Interviewer: A lone tryptophan stands out in the leucine-rich helical site on this target, an acyltransferase from Coriobacteriia. These are the sequences.

Target: MQQADLAAIGSQGYKRLAKMPLKLLLVALNKLSNKTYKRLYPCYLAWLGVNISRQFSEYGDPWISPECRFDAAGYNLITLGDGVTISYGTSILVHDYSIDKALFSRRGEHGKFLKPVSIGRNCFIGANSMILPGTTIGNDCIIGGGSIVKGDFPDGSIICGNPARIVGDIDEFLARHEQKEDIVYERS

Starting binder: MDKKIDEVIDELYKDFSEKKKEQAKELVKMAFKLAMKDAGDKYSPEQLEKKFDDVFKKMRELNN

Co-folded model of the target and the binder:
């Protein structure tokens, strides 16, 4: 991490506060038209610097709750695949100062982790989860609500817990509920 | 409404690059256009403009 990058992160914190008025408009828009909100919120996240598509895909519009927190320490370190659903209260984190304490006490030094997060296409992230720095989630994954997720998870994983672990795969999940006949099918 | 949007974004994001400000302006203009299309059965154009004016006021207060 270059010194200029660290200074830019500090400046981003100040500009992050200035960016909140635009978010307020999008939150208000969601009350007027959910469809319009779903289409424009990716554009807002891209404007902040998040790597997210601003166009339709075969996976439909993403749904990203306005109550989700994206770590302003590094918007450009966050990548969201097409058609993701991120439920309310979930945080996507790319920085962590825990190492600073070890560095200071043992070396007289200061530092942090600053690591990317990548979430593949067609993922569902349940409410009130935390995606920790350096996490890579493949395509077609399902994260249960209240999960604390760190690590690399292959395509099609069902992920739950704190610390989160793979508890199944999407094919088994789908087959089980088709057999149970408990799915309410919807039209787009 | 476009002139109001330009003024609000220029004021709130004066320290941002011209490119960033133009992108924000385009986003808000599209939000108004799509709101008119999607909610036009529920609200008159004047009612929607008032709702956006109220939001603009809150945006300015938040920035203070």
């Amino acid at each position: 991490m270059q010194q200029a990058d660290l200074a830019a992160i500090g400046s981003q914190g100040y500009k992050r506060l200035a960016k909140m008025p635009l978010k307020l408009l999008l939150v208000a828009l969601n009350k007027l038209s959910n469809k319009t909100y779903k289409r424009l919120y990716p554009c807002y996240l891209a404007w902040l610097g998040v790597n997210i598509s601003r166009q339709f895909s075969e996976y439909g519009d993403p749904w990203i709750s306005p109550e989700c927190r994206f770590d302003a320490a590094g918007y450009n370190l966050i990548t969201l695949g097409d058609g993701v659903t991120i439920s309310y209260g979930t945080s996507i984190l790319v920085h962590d100062y825990s190492i600073d304490k070890a560095l200071f006490s043992r070396r007289g030094e200061h530092g942090k982790f600053l690591k990317p997060v990548s979430i593949g296409r067609n993922c569902f992230i349940g409410a009130n989860s935390m995606i920790l720095p350096g996490t890579t989630i493949g395509n077609d994954c399902i994260i249960g609500g209240g999960s604390i997720v760190k690590g690399d998870f292959p395509d099609g994983s069902i992920i739950c817990g704190n610390p989160a672990r793979i508890v199944g795969d999407i094919d088994e999940f789908l087959a089980r509920h088709e057999q149970k006949e408990d799915i309410v099918y919807e039209r787009s | 409404m476009d002139k109001k949007i330009d003024e609000v974004i220029d004021e709130l994001y004066k320290d941002f690059s011209e490119k960033k400000k133009e992108q924000a302006k385009e986003l808000v203009k599209m939000a108004f256009k799509l709101a008119m299309k999607d909610a036009g059965d529920k609200y008159s154009p004047e009612q929607l403009e008032k709702k956006f004016d109220d939001v603009f006021k809150k945006m300015r207060e938040l920035n203070n």

How do they meet?

Designer: The binder is a 64-residue, three-helix minibinder. Its Y13, F16, K20 and A24 gather around that tryptophan, the target's W47. Its second and third helices cover a hydrophobic stretch that includes the target's P21, L22, L25, L32 and L40. Every structure and binding verdict here comes from computation, with no experiment behind it.

Interviewer: What happens with the binder edits V8L and N64Q?

Designer: Predicted affinity increases, and both are carried forward. Position 8 is in the first helix and position 64 ends the chain. Neither holds a steady target contact before or after, and the binder's Y13 loses the target's K19, so contacts don't explain the gain. Neither edit can be credited alone.

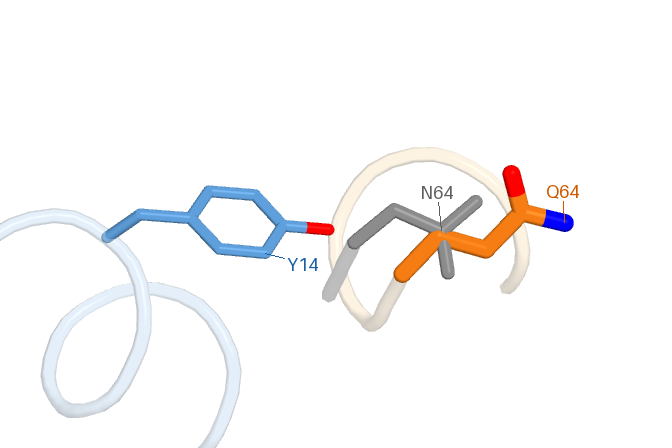
N64Q is shown with the target's Y14, with the old side chain gray, the new one orange and target residues blue. Here and below, any dashes link polar atoms that lie close in one sampled model; some don't hold up in repeat predictions, and the text doesn't count them.

Interviewer: On that design, what about A31E with Y43H?

Designer: The variant is far inferior by the score, with no reliable placement on the target. A31, in the second helix, grazes the target's L25, L29, T36 and L40, while the loop residue Y43 rests against its L32. Burying a carboxylate among leucines could be costly, as could shrinking the aromatic ring.

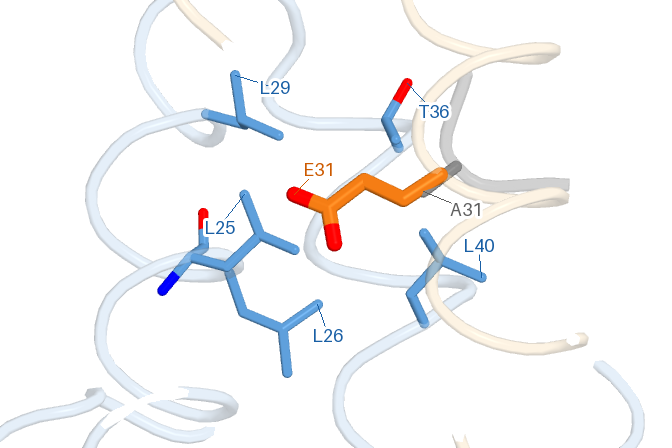
A31E is shown with the target's L25, L26, L29, T36 and L40.

Interviewer: And L62M, in the third helix?

Designer: Predicted affinity increases, making this the best design so far. The leucine touches the target's P21 and L24; the methionine touches M20 and L24. A longer, flexible side chain that stays hydrophobic plausibly fits this edge of the site better.

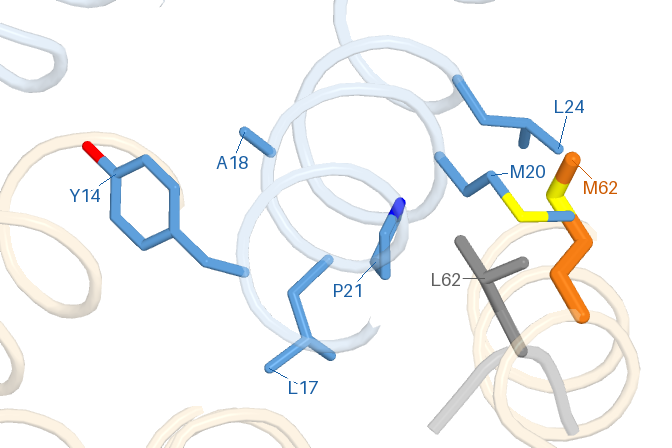
L62M is shown with target residues including M20, P21 and L24.

Interviewer: How do K20F and M30F fare, both in the second helix?

Designer: Predicted affinity decreases sharply, and the binding arrangement becomes uncertain. K20 hydrogen-bonds to the target's W47 through its own backbone and also bonds to that residue's backbone, while M30 lies against the target's L40. Phenylalanine has no polar tip, and a rigid ring may crowd either spot.

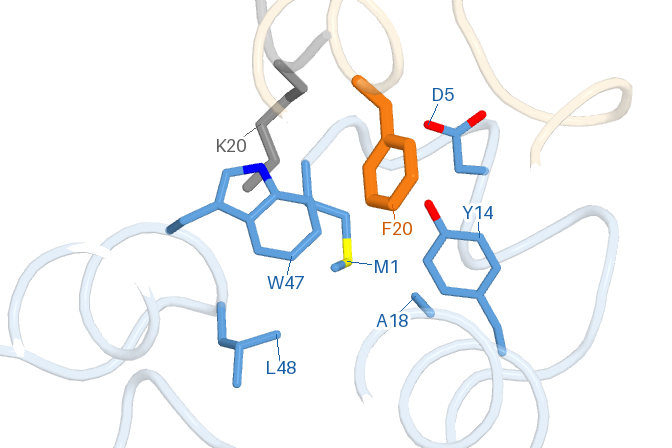
K20F is shown with target residues including A18, W47 and L48.

Interviewer: What does K20Q do alone?

Designer: Predicted affinity is essentially unchanged, so K20 stays. Glutamine keeps the bond from its own backbone to the target's W47 but loses the other, suggesting that one is dispensable. Elsewhere, the binder's F16 and L48 pick up the target's R16 and L32, respectively, and M62 loses the target's M20.

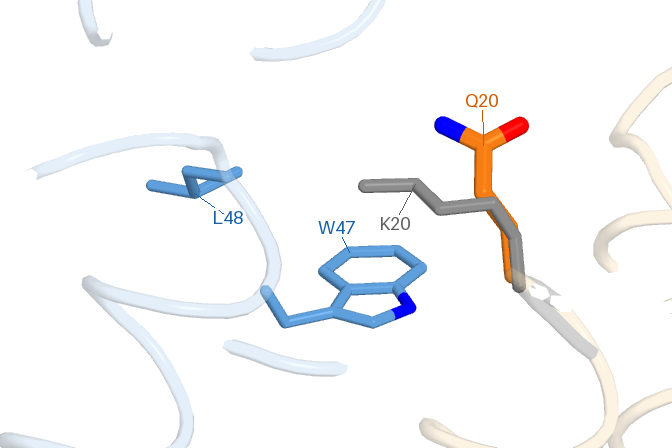
K20Q is shown with the target's W47 and L48.

Interviewer: What about A31Q with M59L?

Designer: By the score it is far inferior, and no dependable complex emerges. Glutamine puts a larger polar group where alanine just brushes the target's L29, T36 and L40. In the third helix, leucine adds branching where M59 meets the target's P21 and L25. Either could spoil the fit.

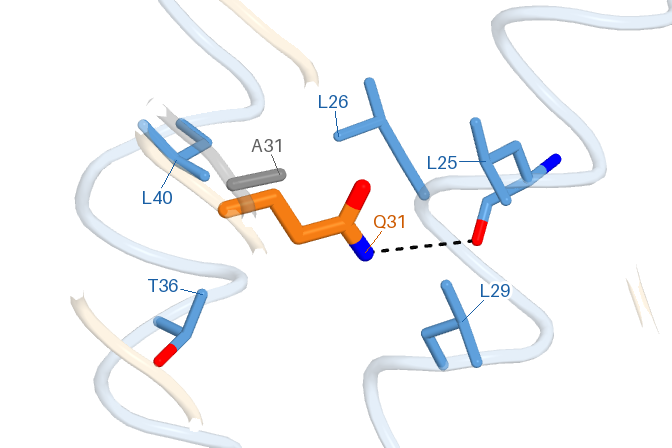
A31Q is shown with the target's L25, L26, L29, T36 and L40.

Interviewer: How does L34I, in the second helix, compare?

Designer: Predicted affinity decreases greatly. Both side chains touch the target's T36 and L40, and the binder's K20 even adds packing against W47, so the contacts don't account for it. Isoleucine branches nearer the backbone and favors helices less than leucine, which might matter here.

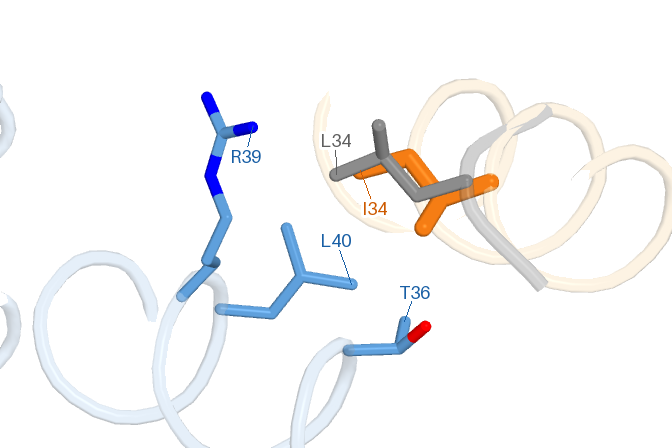
L34I is shown with the target's T36, R39 and L40.

Interviewer: And K20I together with K42R?

Designer: That variant is far inferior by the score. Isoleucine leans on the target's W47 but makes neither of lysine's hydrogen bonds. R42, at the end of the second helix, bonds to the backbone of the target's L32, where K42 has no steady contact. Some packing appears elsewhere, but the binder's F16, L27 and M62 lose the target's W47, L40 and L24, respectively. Those losses may outweigh the gains, though neither edit is isolated.

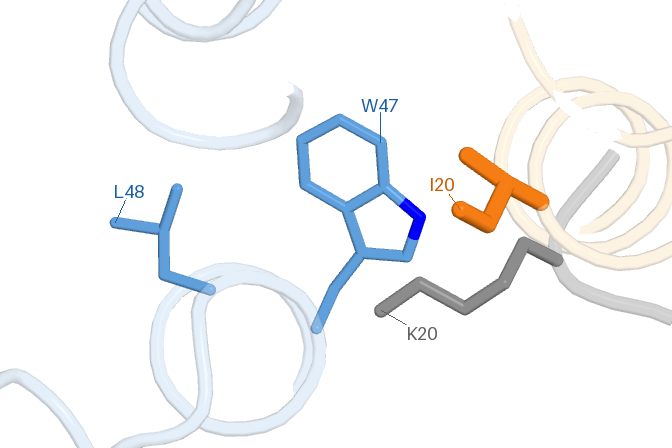
K20I is shown with the target's W47 and L48.

Interviewer: What comes of V28Y?

Designer: A large decrease in predicted affinity, with no trustworthy binding position. V28 sits mid-way along the second helix, against the target's L25, which the binder's F52, V55 and M59 also contact. There is probably too little room for a tyrosine ring.

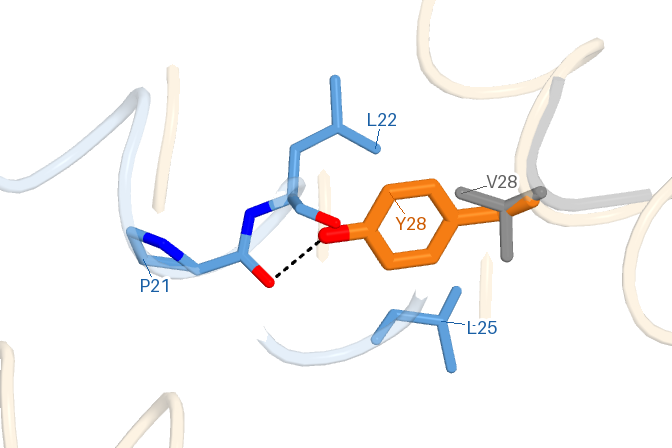
V28Y is shown with the target's P21, L22 and L25.

Interviewer: And L12Y, in the first helix?

Designer: Predicted affinity decreases steeply. Tyrosine keeps leucine's contact with the target's P21, but the binder's V55 loses the target's A28 and M59 loses L25. The extra bulk may nudge the third helix away from the surface.

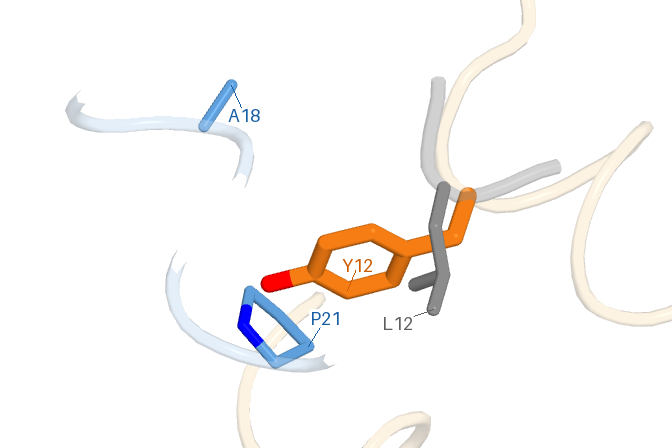
L12Y is shown with the target's A18 and P21.

Interviewer: What about L12W with Y13M?

Designer: The pair is far inferior by the score and leaves the binder's placement unresolved. Tryptophan brings still more bulk to the position beside the target's P21. Y13 touches the target's P21, L22 and W47 and hydrogen-bonds to the L22 backbone; methionine lacks both its ring and its hydroxyl. Either edit could be responsible.

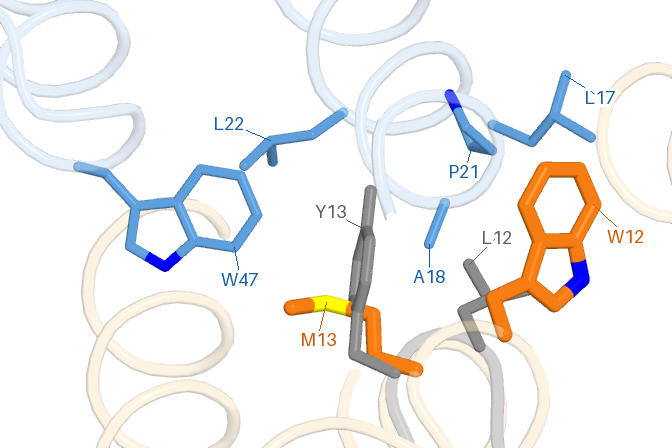
L12W and Y13M are shown with target residues including P21, L22 and W47.

Interviewer: How does K51W, in the third helix, turn out?

Designer: It is superior by the score and becomes the best design so far. Lysine touches only the target's L32, whereas tryptophan covers A28, L29 and L32. A broad ring likely suits that nonpolar patch better than a thin, charged chain. The binder's D38 also gains a salt bridge to the target's K35, and L48 reaches L32, although V55 loses A28.

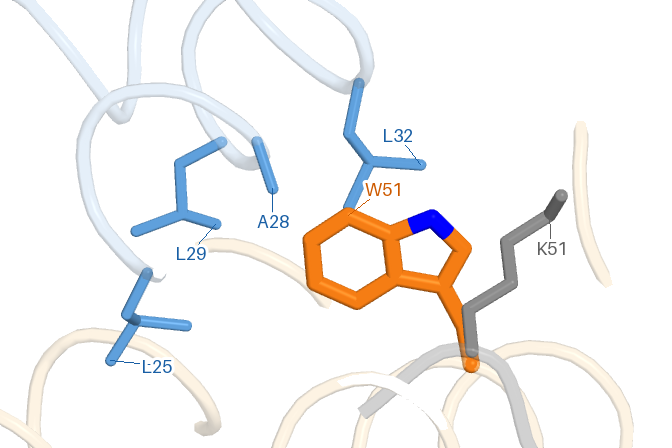
K51W is shown with the target's L25, A28, L29 and L32.

Interviewer: With that in place, what do L27R and A31V do?

Designer: Predicted affinity decreases heavily, and the complex cannot be modelled with confidence. In the second helix, L27 nestles against the target's L22, L40 and Y44, an unpromising place for arginine's charge. Valine adds bulk where A31 may have little clearance. Still, every edit at 31 comes paired with another, so alanine's importance remains an inference.

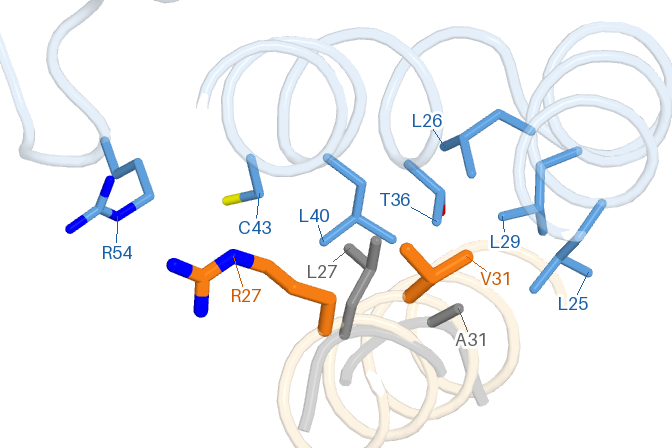
L27R and A31V are shown, with the variant laid onto the earlier design's pose, near target residues including L25, L29, T36 and L40.

Interviewer: What does L34I do on this design?

Designer: It is inferior by the score, though less severely than before. Leucine now touches the target's T36, R39 and L40, and isoleucine misses R39. The binder's D38 switches its salt bridge from K35 to R39, and L27 loses the target's L22. Two setbacks suggest that leucine's shape matters beyond its hydrophobicity.

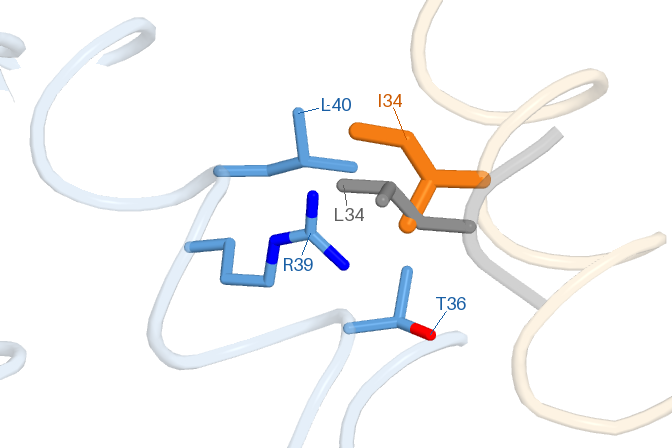
L34I is shown with the target's T36, R39 and L40.

Interviewer: And K58M, in the third helix?

Designer: Predicted affinity holds about level, and K58 is retained. Both residues lie against the target's L24. Lysine's hydrocarbon stem apparently serves as well as methionine there.

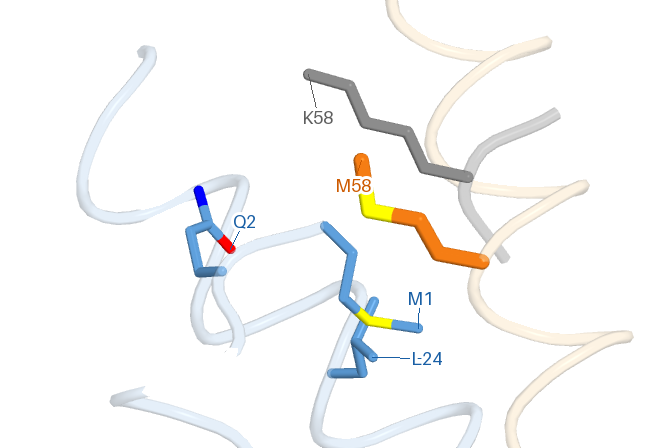
K58M is shown with the target's M1, Q2 and L24.

Interviewer: What about L34F with M59R?

Designer: Predicted affinity decreases by a wide margin, and the binder shifts on the target. F34 keeps the target's T36 and L40 but loses R39. R59 gives up methionine's contacts with P21 and L25 and only skims A18, while the binder's K58 loses L24 and M62 loses P21 and L24. A charge may be dislodging the third helix from this hydrophobic surface, but the phenylalanine could contribute.

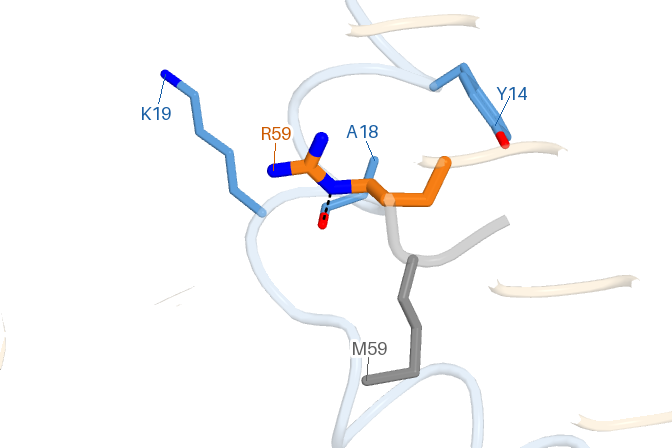
M59R is shown, with the old binder laid onto the new pose, near the target's Y14, A18 and K19.

Interviewer: Which design is best overall?

Designer: The one carrying V8L, N64Q, L62M and K51W. It is far superior to the start by the score, and its predicted interface is confident.

Final binder: MDKKIDELIDELYKDFSEKKKEQAKELVKMAFKLAMKDAGDKYSPEQLEKWFDDVFKKMREMNQ

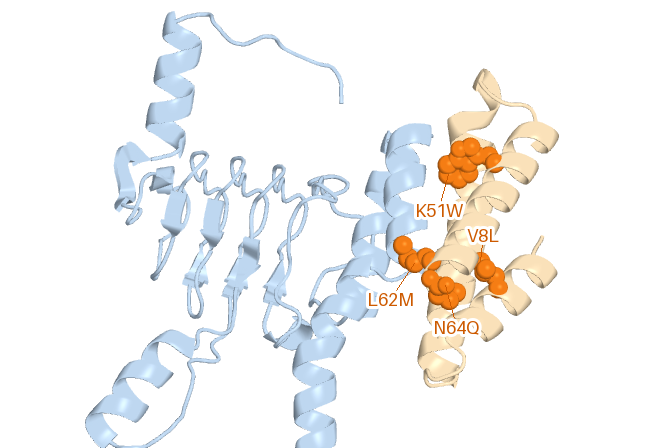
The whole final complex is shown with the target pale blue, the binder pale orange and the side chains that differ from the start as orange spheres.

Interviewer: So what does this target want from a binder?

Designer: The predictions favor hydrophobic coverage matched to the space available. At the edges, that means a broad aromatic at binder position 51, over the target's A28, L29 and L32, and a flexible methionine at 62, beside M20, P21 and L24. In the middle, they favor keeping the binder's L12 against P21, V28 against L25 and L34 against T36, R39 and L40. The binder's L27, M59 and small A31 also look worth preserving, though that evidence comes from paired edits.

Around the target's W47, the modelled interface uses the binder's Y13, F16 and a long polar residue at 20, either lysine or glutamine. At the other end, the binder's D38 pairs with the target's K35 and T36. Position 58 accepts lysine or methionine. The predictions argue against tyrosine at 12 or 28 and isoleucine at 34, and more tentatively against hydrophobic replacements at 20 or charges at 27, 31 and 59.